# Refining a minibinder against a cupin domain protein

The target is a cupin domain-containing protein from Chloroflexota. Its binding site combines arginine-rich strands with several loops and both ends of the chain. Every structure and outcome here is a computer prediction, with nothing measured.

Target sequence: MTTMADIAQVFDLRTPYLKAGRTTENRSRTDNLTVTIKVYAEGGENAMHNHSLQDHAFVVLEGEATFHLETDENVLVVGPYEGIMLPKGANYWFQSAGQGNLVLLRVAARVGERGHGGRLTPDGRPMPADSEENKRGVRVELPGKGFGSPGGLVA

Starting binder, an 88-residue miniprotein and the first lead: MKLKKREKTDEYSQLYFENEDIDSRITIEVNKEGKFSVEFDAEGDFPSDEEIDEIAEEVRKEFGDEKADLFYRAAMRLKNGQGTKSLR

In silico complex, binder last:
């Protein structure tokens, strides 16, 4: 039996639930596209930022997210199986709007030349991952509990 | 990509690597129950083979040979798109 394994990537979105903080885990990538699972619990949010060379699509898999767009007062709420497309240069941040964990699929596409592919502040400065603006969260998992079904690959 | 933080608390022991010129980060952790976790968050260029080797050496120093091998295999699987070969 011939497989397509050498030209395709199967990926798994199962991931632990959290008591606190956040996770951001790439699960599949090409030169132009990344697929990432994200989990947010209390305290994991970033400050307002943009990506100069990437479009980001988020799909809420569980929970509810309030997206703040350009200003904190301009909000949209995205719930399960709804998504939001954030084109390159769009400033945003988001937070859980509900109880429990927020679980998101993120797909990021490179939309230009290679260069700075990371987060920028609204005024265009790189946003270091361990800064207060980027707020690297402590990852505290809920023991024995995970998003998705048992029996697959474990990250 | 550079080791930016080595952190130990009652809840975990963690190595954190970042390339400040792009938003490329790797977090490696053993929690208090002994669970090993690697979080790749690299939306731009993935770390080079040399960078992966250097990170694996830091993991070996901190967490031992088994964990370094687990990190290396996870990194190379993601970098090369070879995850389908490890599925059944």
């Amino acid at each position: 039996m011939t497989t397509m394994a050498d030209i395709a990537q199967v990926f798994d979105l199962r991931t632990p639930y959290l008591k606190a903080g956040r996770t951001t885990e790439n699960r599949s990538r090409t030169d132009n596209l990344t697929v990432t699972i994200k989990v947010y619990a209390e305290g994991g949010e970033n400050a307002m930022h943009n990506h100069s060379l990437q479009d980001h699509a988020f799909v809420v898999l569980e929970g509810e997210a309030t997206f703040h767009l350009e200003t904190d007062e301009n909000v949209l709420v995205v719930g399960p199986y709804e998504g939001i497309m954030l084109p390159k240069g769009a400033n945003y941040w988001f937070q859980s709007a509900g109880q429990g964990n927020l679980v998101l699929l993120r797909v990021a596409a490179r939309v230009g030349e290679r260069g700075h592919g990371g987060r920028l502040t609204p005024d265009g400065r790189p946003m270091p991952a361990d800064s207060e603006e980027n707020k690297r969260g402590v990852r505290v998992e809920l023991p024995g509990k995970g998003f998705g079904s048992p029996g697959g690959l474990v990250a | 990509m550079k080791l930016k933080k080595r952190e130990k608390t009652d809840e975990y022991s963690q190595l954190y690597f970042e390339n400040e010129d792009i938003d490329s980060r790797i977090t490696i952790e053993v929690n208090k129950e002994g669970k090993f976790s690697v979080e790749f968050d690299a939306e731009g260029d993935f770390p080079s083979d040399e960078e992966i080797d250097e990170i694996a050496e830091e993991v070996r120093k901190e967490f031992g040979d088994e964990k370094a091998d687990l990190f290396y295999r996870a990194a190379m699987r993601l970098k090369n798109g070879q995850g389908t070969k490890s599925l059944r």

## Trial 1: L78F

Binder L78, in helix 2, rests against target N26, R27, S28 and R29. Versus the current lead, L78F is predicted to be the weaker binder and is dropped. Phenylalanine touches the same residues, but binder Q14 and D45 lose polar contacts, so the larger ring may shift the fit.

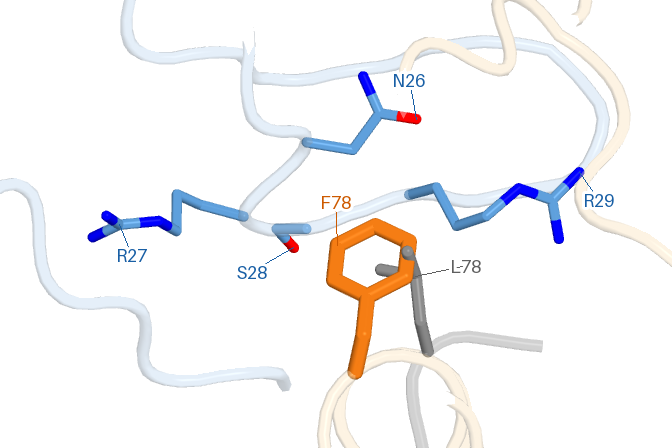
L78F beside target N26, R27, S28 and R29, with the old side chain gray, the new one orange and target residues blue. These views use one predicted model apiece and draw its polar contacts as dashes; the text goes by what most predictions agree on, which may be fewer bonds.

## Trial 2: K85R

Binder K85, in the C-terminal loop, has no steady partner. K85R is predicted to bind better and becomes the lead. Arginine packs against target V10, and new hydrogen bonds form elsewhere. Since the charge is unchanged, added packing is a plausible explanation.

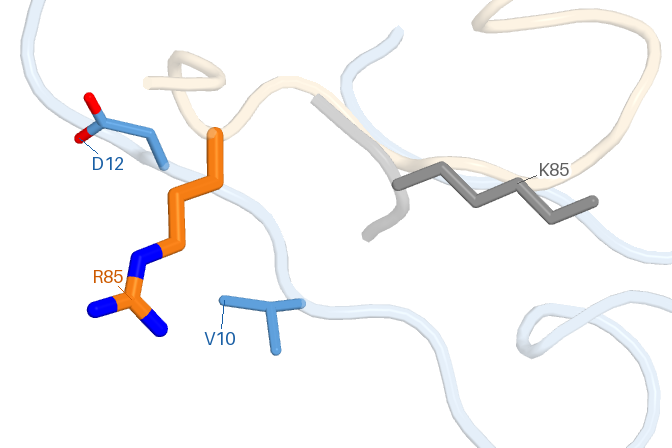
K85R near target V10 and D12, with the old binder overlaid on the new pose.

## Trial 3: E29Q

Binder E29, on strand 3, forms a salt bridge with target R139. E29Q is modelled as binding more tightly than the current lead and replaces it. Glutamine packs against R139 and hydrogen-bonds to its backbone, probably helped by the amide's ability to donate a hydrogen bond.

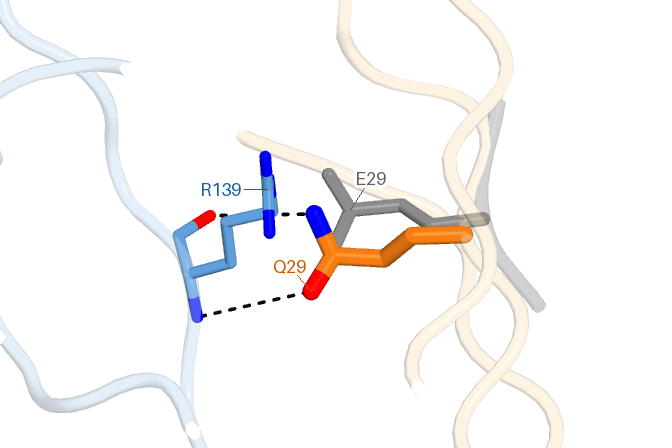
E29Q beside target R139.

## Trial 4: Y12F, F46N, L78F

Binder Y12 lies against target V138, F46 against target R29, and L78 along target N26 to R29. This variant is predicted to be a far weaker binder and is discarded. F12 keeps its contact, N46 trades packing for a hydrogen bond, and F78 loses target R27 and S28. L78F was unfavorable alone, but the blame here cannot be divided.

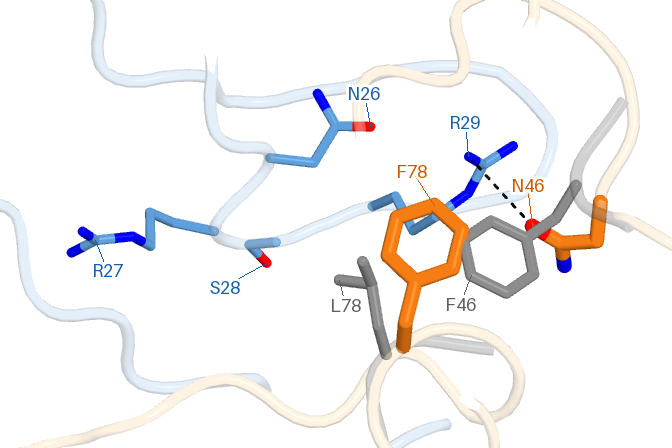
L78F and F46N near target N26, R27, S28 and R29.

## Trial 5: A74L

Binder A74, in helix 2, makes no lasting contact with the target. A74L is expected to bind about equally, so the lead stays. Leucine finds no partner either, which likely explains the tie.

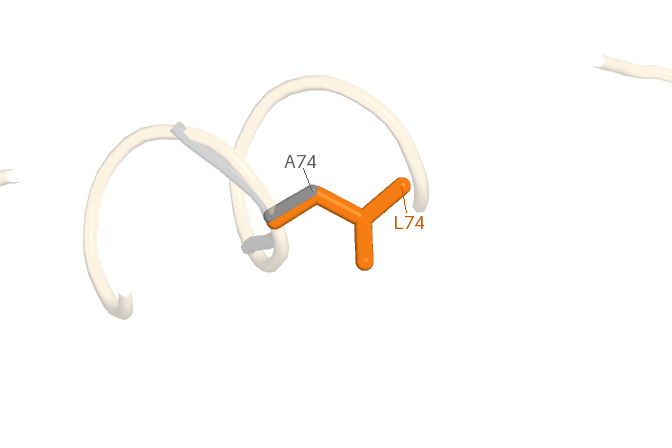
A74L, with no target residue near enough to draw.

## Trial 6: E18F, I22K, Q29E

Binder E18 grazes target P128 and A129, I22 grazes target G115, and Q29 grips target R139. The variant is modelled as binding less tightly than the current lead and is dropped. F18 packs against target A129 and D130, while K22 stays peripheral. E29 hardly reaches R139, and undoing trial 3 plausibly contributes to the loss.

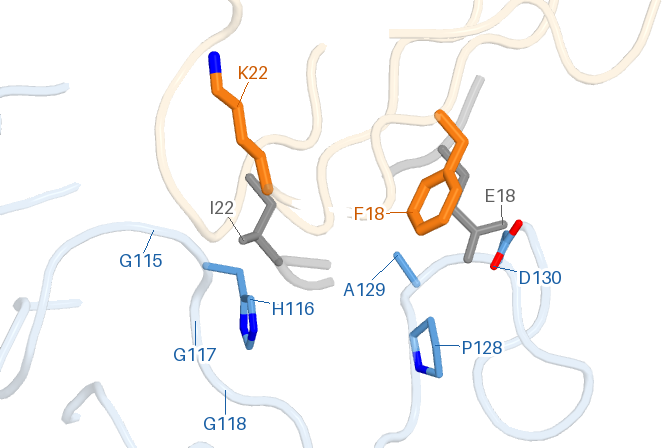
E18F and I22K near target G115 to G118 and P128 to D130.

## Trial 7: Y16D

Binder Y16, on strand 2, leans on target R136. Versus the current lead, Y16D is predicted to be an equally good binder and is not adopted. Aspartate gains no steady partner despite the nearby arginine, suggesting that the ring is dispensable here.

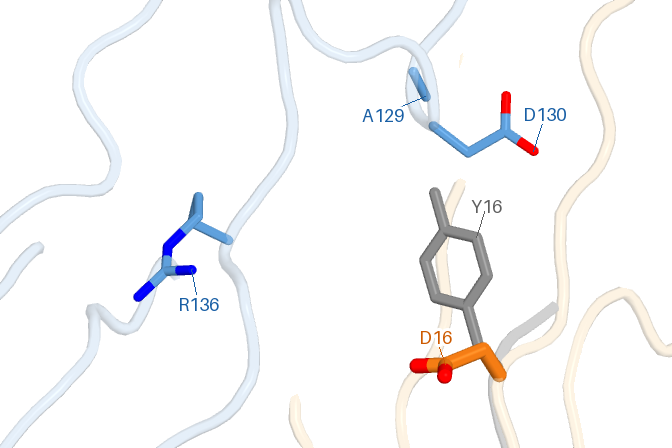
Y16D near target A129, D130 and R136.

## Trial 8: D45G

Binder D45, in a loop, forms salt bridges with target R110 and R114. D45G is expected to bind about equally, leaving the lead unchanged. The bridges vanish, as do several contacts with target R29, while binder I22, F40 and E43 gain packing. That packing may compensate, or the bridges may be worth little in water.

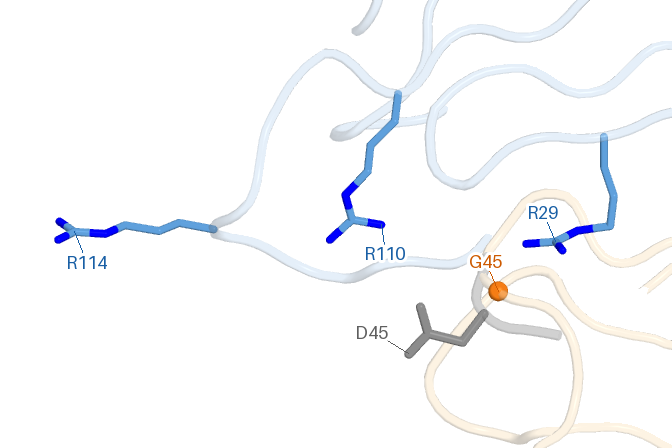
D45G near target R29, R110 and R114.

## Trial 9: E11A, A42K, R85Q

Binder E11 has no steady partner, A42 uses its backbone to hydrogen-bond with target N26 and R29, and R85 packs against target V10. The variant is modelled as binding far less tightly than the current lead and is discarded. A11 remains unengaged, K42 puts a positive charge beside R29 and loses that bond, and Q85 leaves V10. Repulsion and lost packing may both contribute.

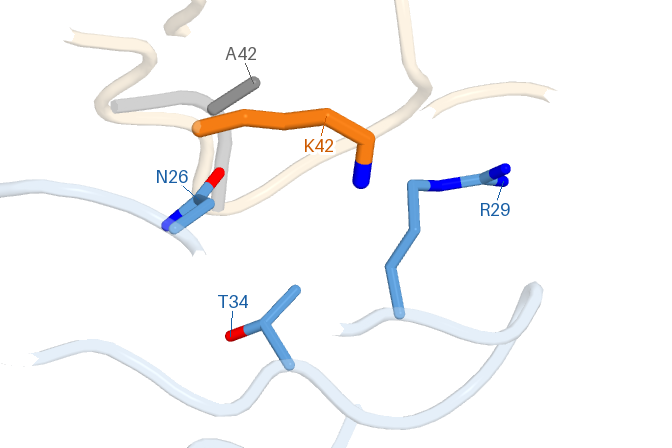
A42K near target N26, R29 and T34.

## Trial 10: K5R, E43I, R88Q

Binder K5 pairs with target D130 near target R136, E43 pairs with target R106, and R88 sits near the like charge of target R14. This variant is predicted to be as good a binder as the current lead, which stays. R5 keeps its bridge and packs against R136, I43 packs against target Q54, H56 and R106, and Q88 removes a charge. These changes may offset the lost R106 bridge.

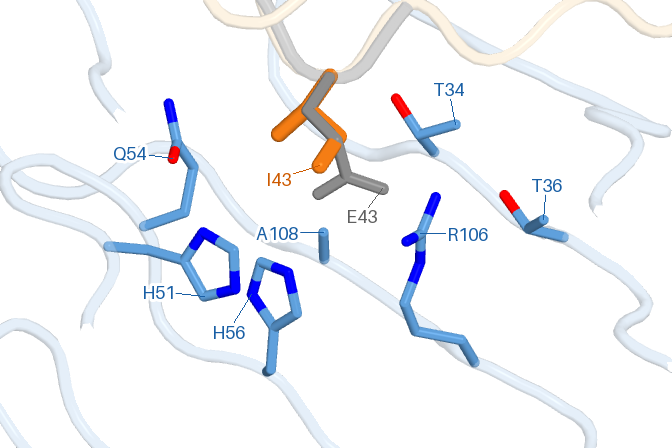
E43I amid target T34, T36, H51, Q54, H56, R106 and A108.

## Trial 11: Y16F, T84L, L87D

Binder Y16 leans on target R136, T84 hydrogen-bonds to the backbone of target V10, D12 and R27, and L87 lacks a steady partner. The variant is predicted to bind better and becomes the lead. F16 adds packing against target A129, L84 pairs backbone to backbone with D12 and R27, and D87 remains free. The new packing and pairing may help, though no mutation is isolated.

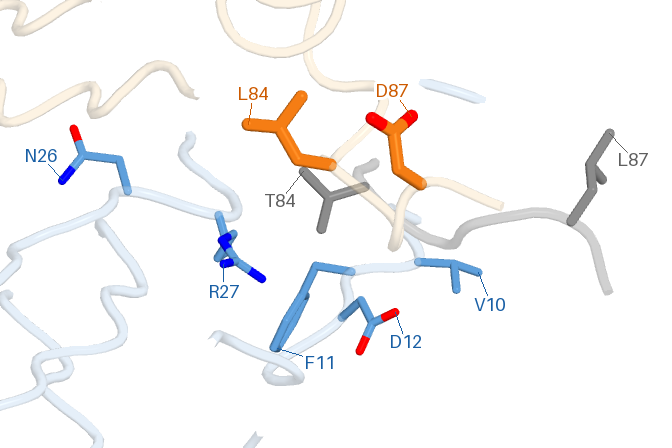
T84L and L87D near target V10, F11, D12, N26 and R27.

## Trial 12: K5I, I55V, A74L

Binder K5, on strand 1, sits near the like charge of target R136, while helical I55 and A74 have no steady target contacts. The variant is modelled as binding more tightly than the current lead and takes its place. I5 packs against R136, V55 stays uninvolved, and L74 now meets target L153 and A155. Reduced repulsion and hydrophobic packing could both help. A74L made no difference in trial 5, so any benefit probably depends on its surroundings.

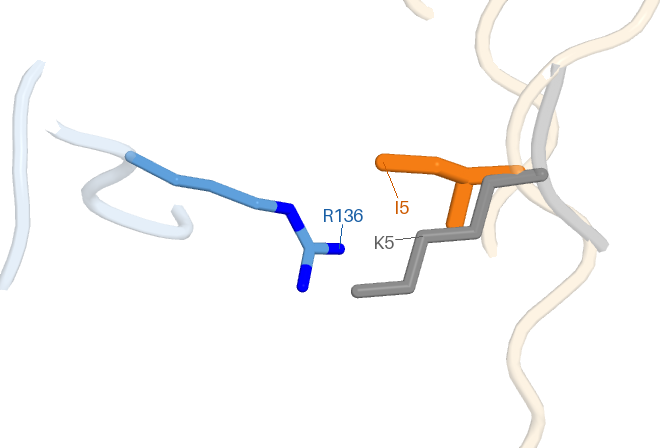
K5I beside target R136.

## Trial 13: E39S, A42D, R77W

Binder E39, on strand 4, contacts target T23 to E25 and forms a salt bridge with target R139. Binder A42 hydrogen-bonds to target N26 and R29, and R77 brushes the target's C-terminus. Versus the current lead, this variant is predicted to be the weaker binder and is dropped. D42 bridges to R29 and W77 packs against target A155, but S39 only skims its neighbors. Losing the glutamate's contacts and A42's backbone bonds may outweigh the gains.

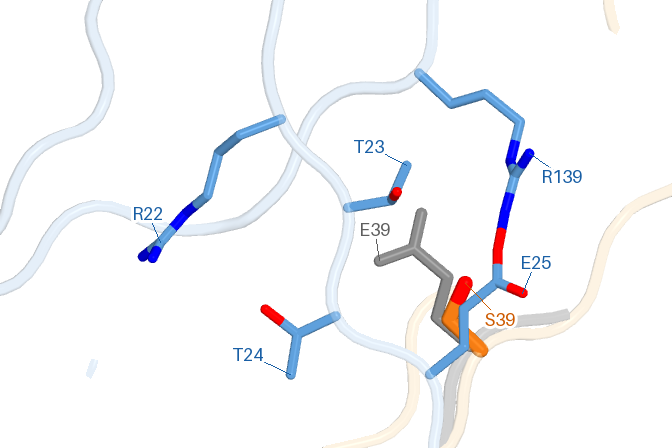
E39S near target R22, T23, T24, E25 and R139.

## Trial 14: F40Q, E43H, R85W

Binder F40 pairs with the backbone of target N26, E43 contacts target H51, Q54 and R119, and R85 rests on target V10 and F11 while bonding to target V154. The variant is expected to bind worse and is set aside. Q40 keeps the backbone pairing, H43 swaps a salt bridge with R119 for hydrogen bonds, and W85 keeps its packing but loses the V154 backbone bond. The contacts single out no cause.

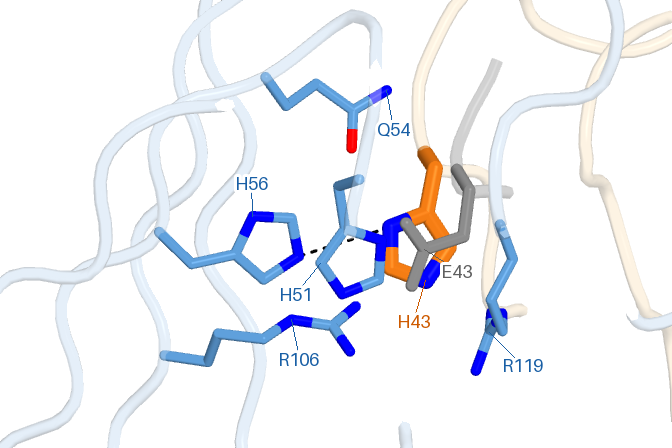
E43H among target H51, Q54, H56, R106 and R119.

## Trial 15: S37M, V38L, E39R

Along binder strand 4, S37 packs against target R139, V38 grazes target E25 and L153, and E39 bridges to R139. The variant is modelled as binding far less tightly than the current lead and is discarded. M37 and L38 make only glancing contact, while R39 faces R139 with a like charge. Turning attraction into repulsion is a likely contributor.

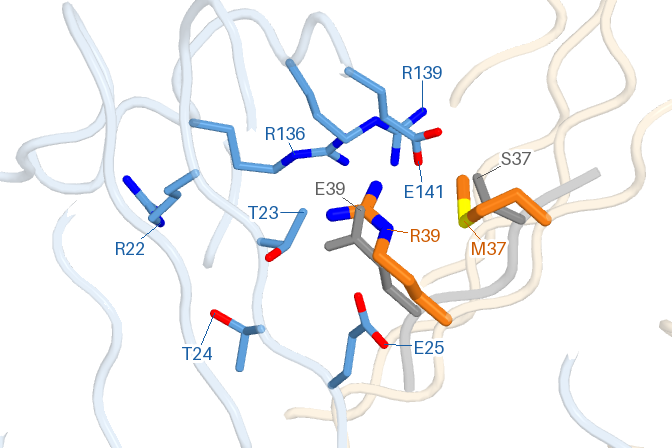
E39R and S37M near target R22 to E25, R136, R139 and E141.

## Trial 16: R85I

Binder R85 packs against target V10 and F11 and pairs with the backbone of target V154. Versus the current lead, R85I is predicted to be an equally good binder and is not adopted. Isoleucine preserves these contacts, suggesting that packing matters more here than charge.

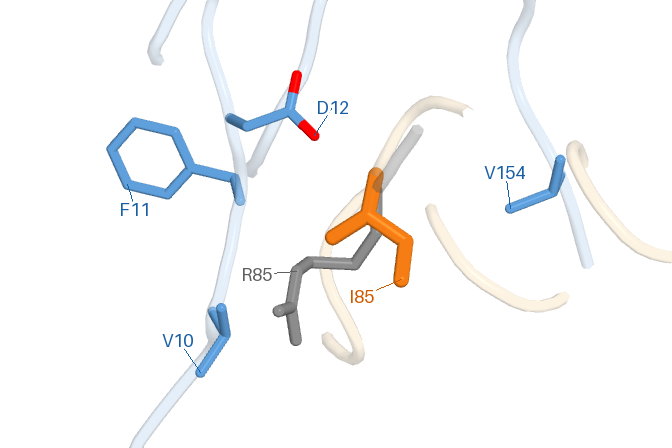
R85I near target V10, F11, D12 and V154.

## The resulting design

The best design comes from trial 12 and carries K5I, Y16F, E29Q, I55V, A74L, T84L, K85R and L87D. It is predicted to bind far better than the start, with a confidently modelled interface.

Final sequence: MKLKIREKTDEYSQLFFENEDIDSRITIQVNKEGKFSVEFDAEGDFPSDEEIDEVAEEVRKEFGDEKADLFYRLAMRLKNGQGLRSDR

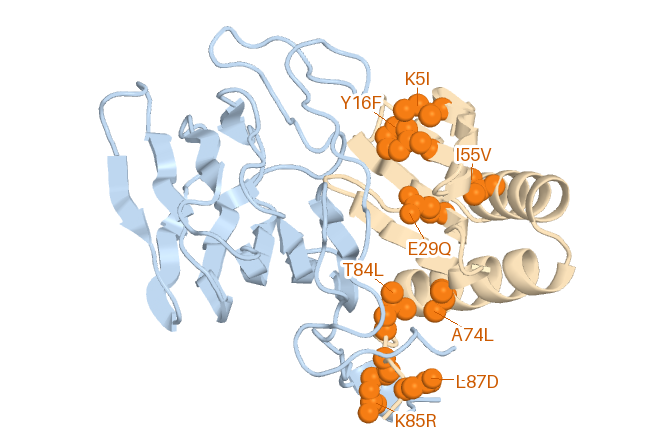
The final complex, with the target pale blue, the binder pale orange and the mutated side chains as orange spheres.

## What this target wants

The predictions favor a binder whose strand 4 lies along target T23 to N26, with backbone hydrogen bonds from binder F40 and A42 and a glutamate at 39 facing target R139. At binder position 29, glutamine is preferred to glutamate. Binder position 85 needs to pack against target V10 and F11, which arginine or isoleucine can do, and position 78 favors leucine over phenylalanine.

Hydrophobic side chains at binder positions 5, 16, 74 and 84 also appear to suit the site, although they improved predicted binding only in combinations. Binder Y16 and D45 each proved replaceable when changed alone.

The predictions argue against shortening binder E39 or placing positive charges at binder positions 39 and 42, beside target arginines, though that evidence also comes from combined mutations. Even on this arginine-rich surface, a salt bridge is not automatically favored over packing and backbone hydrogen bonds.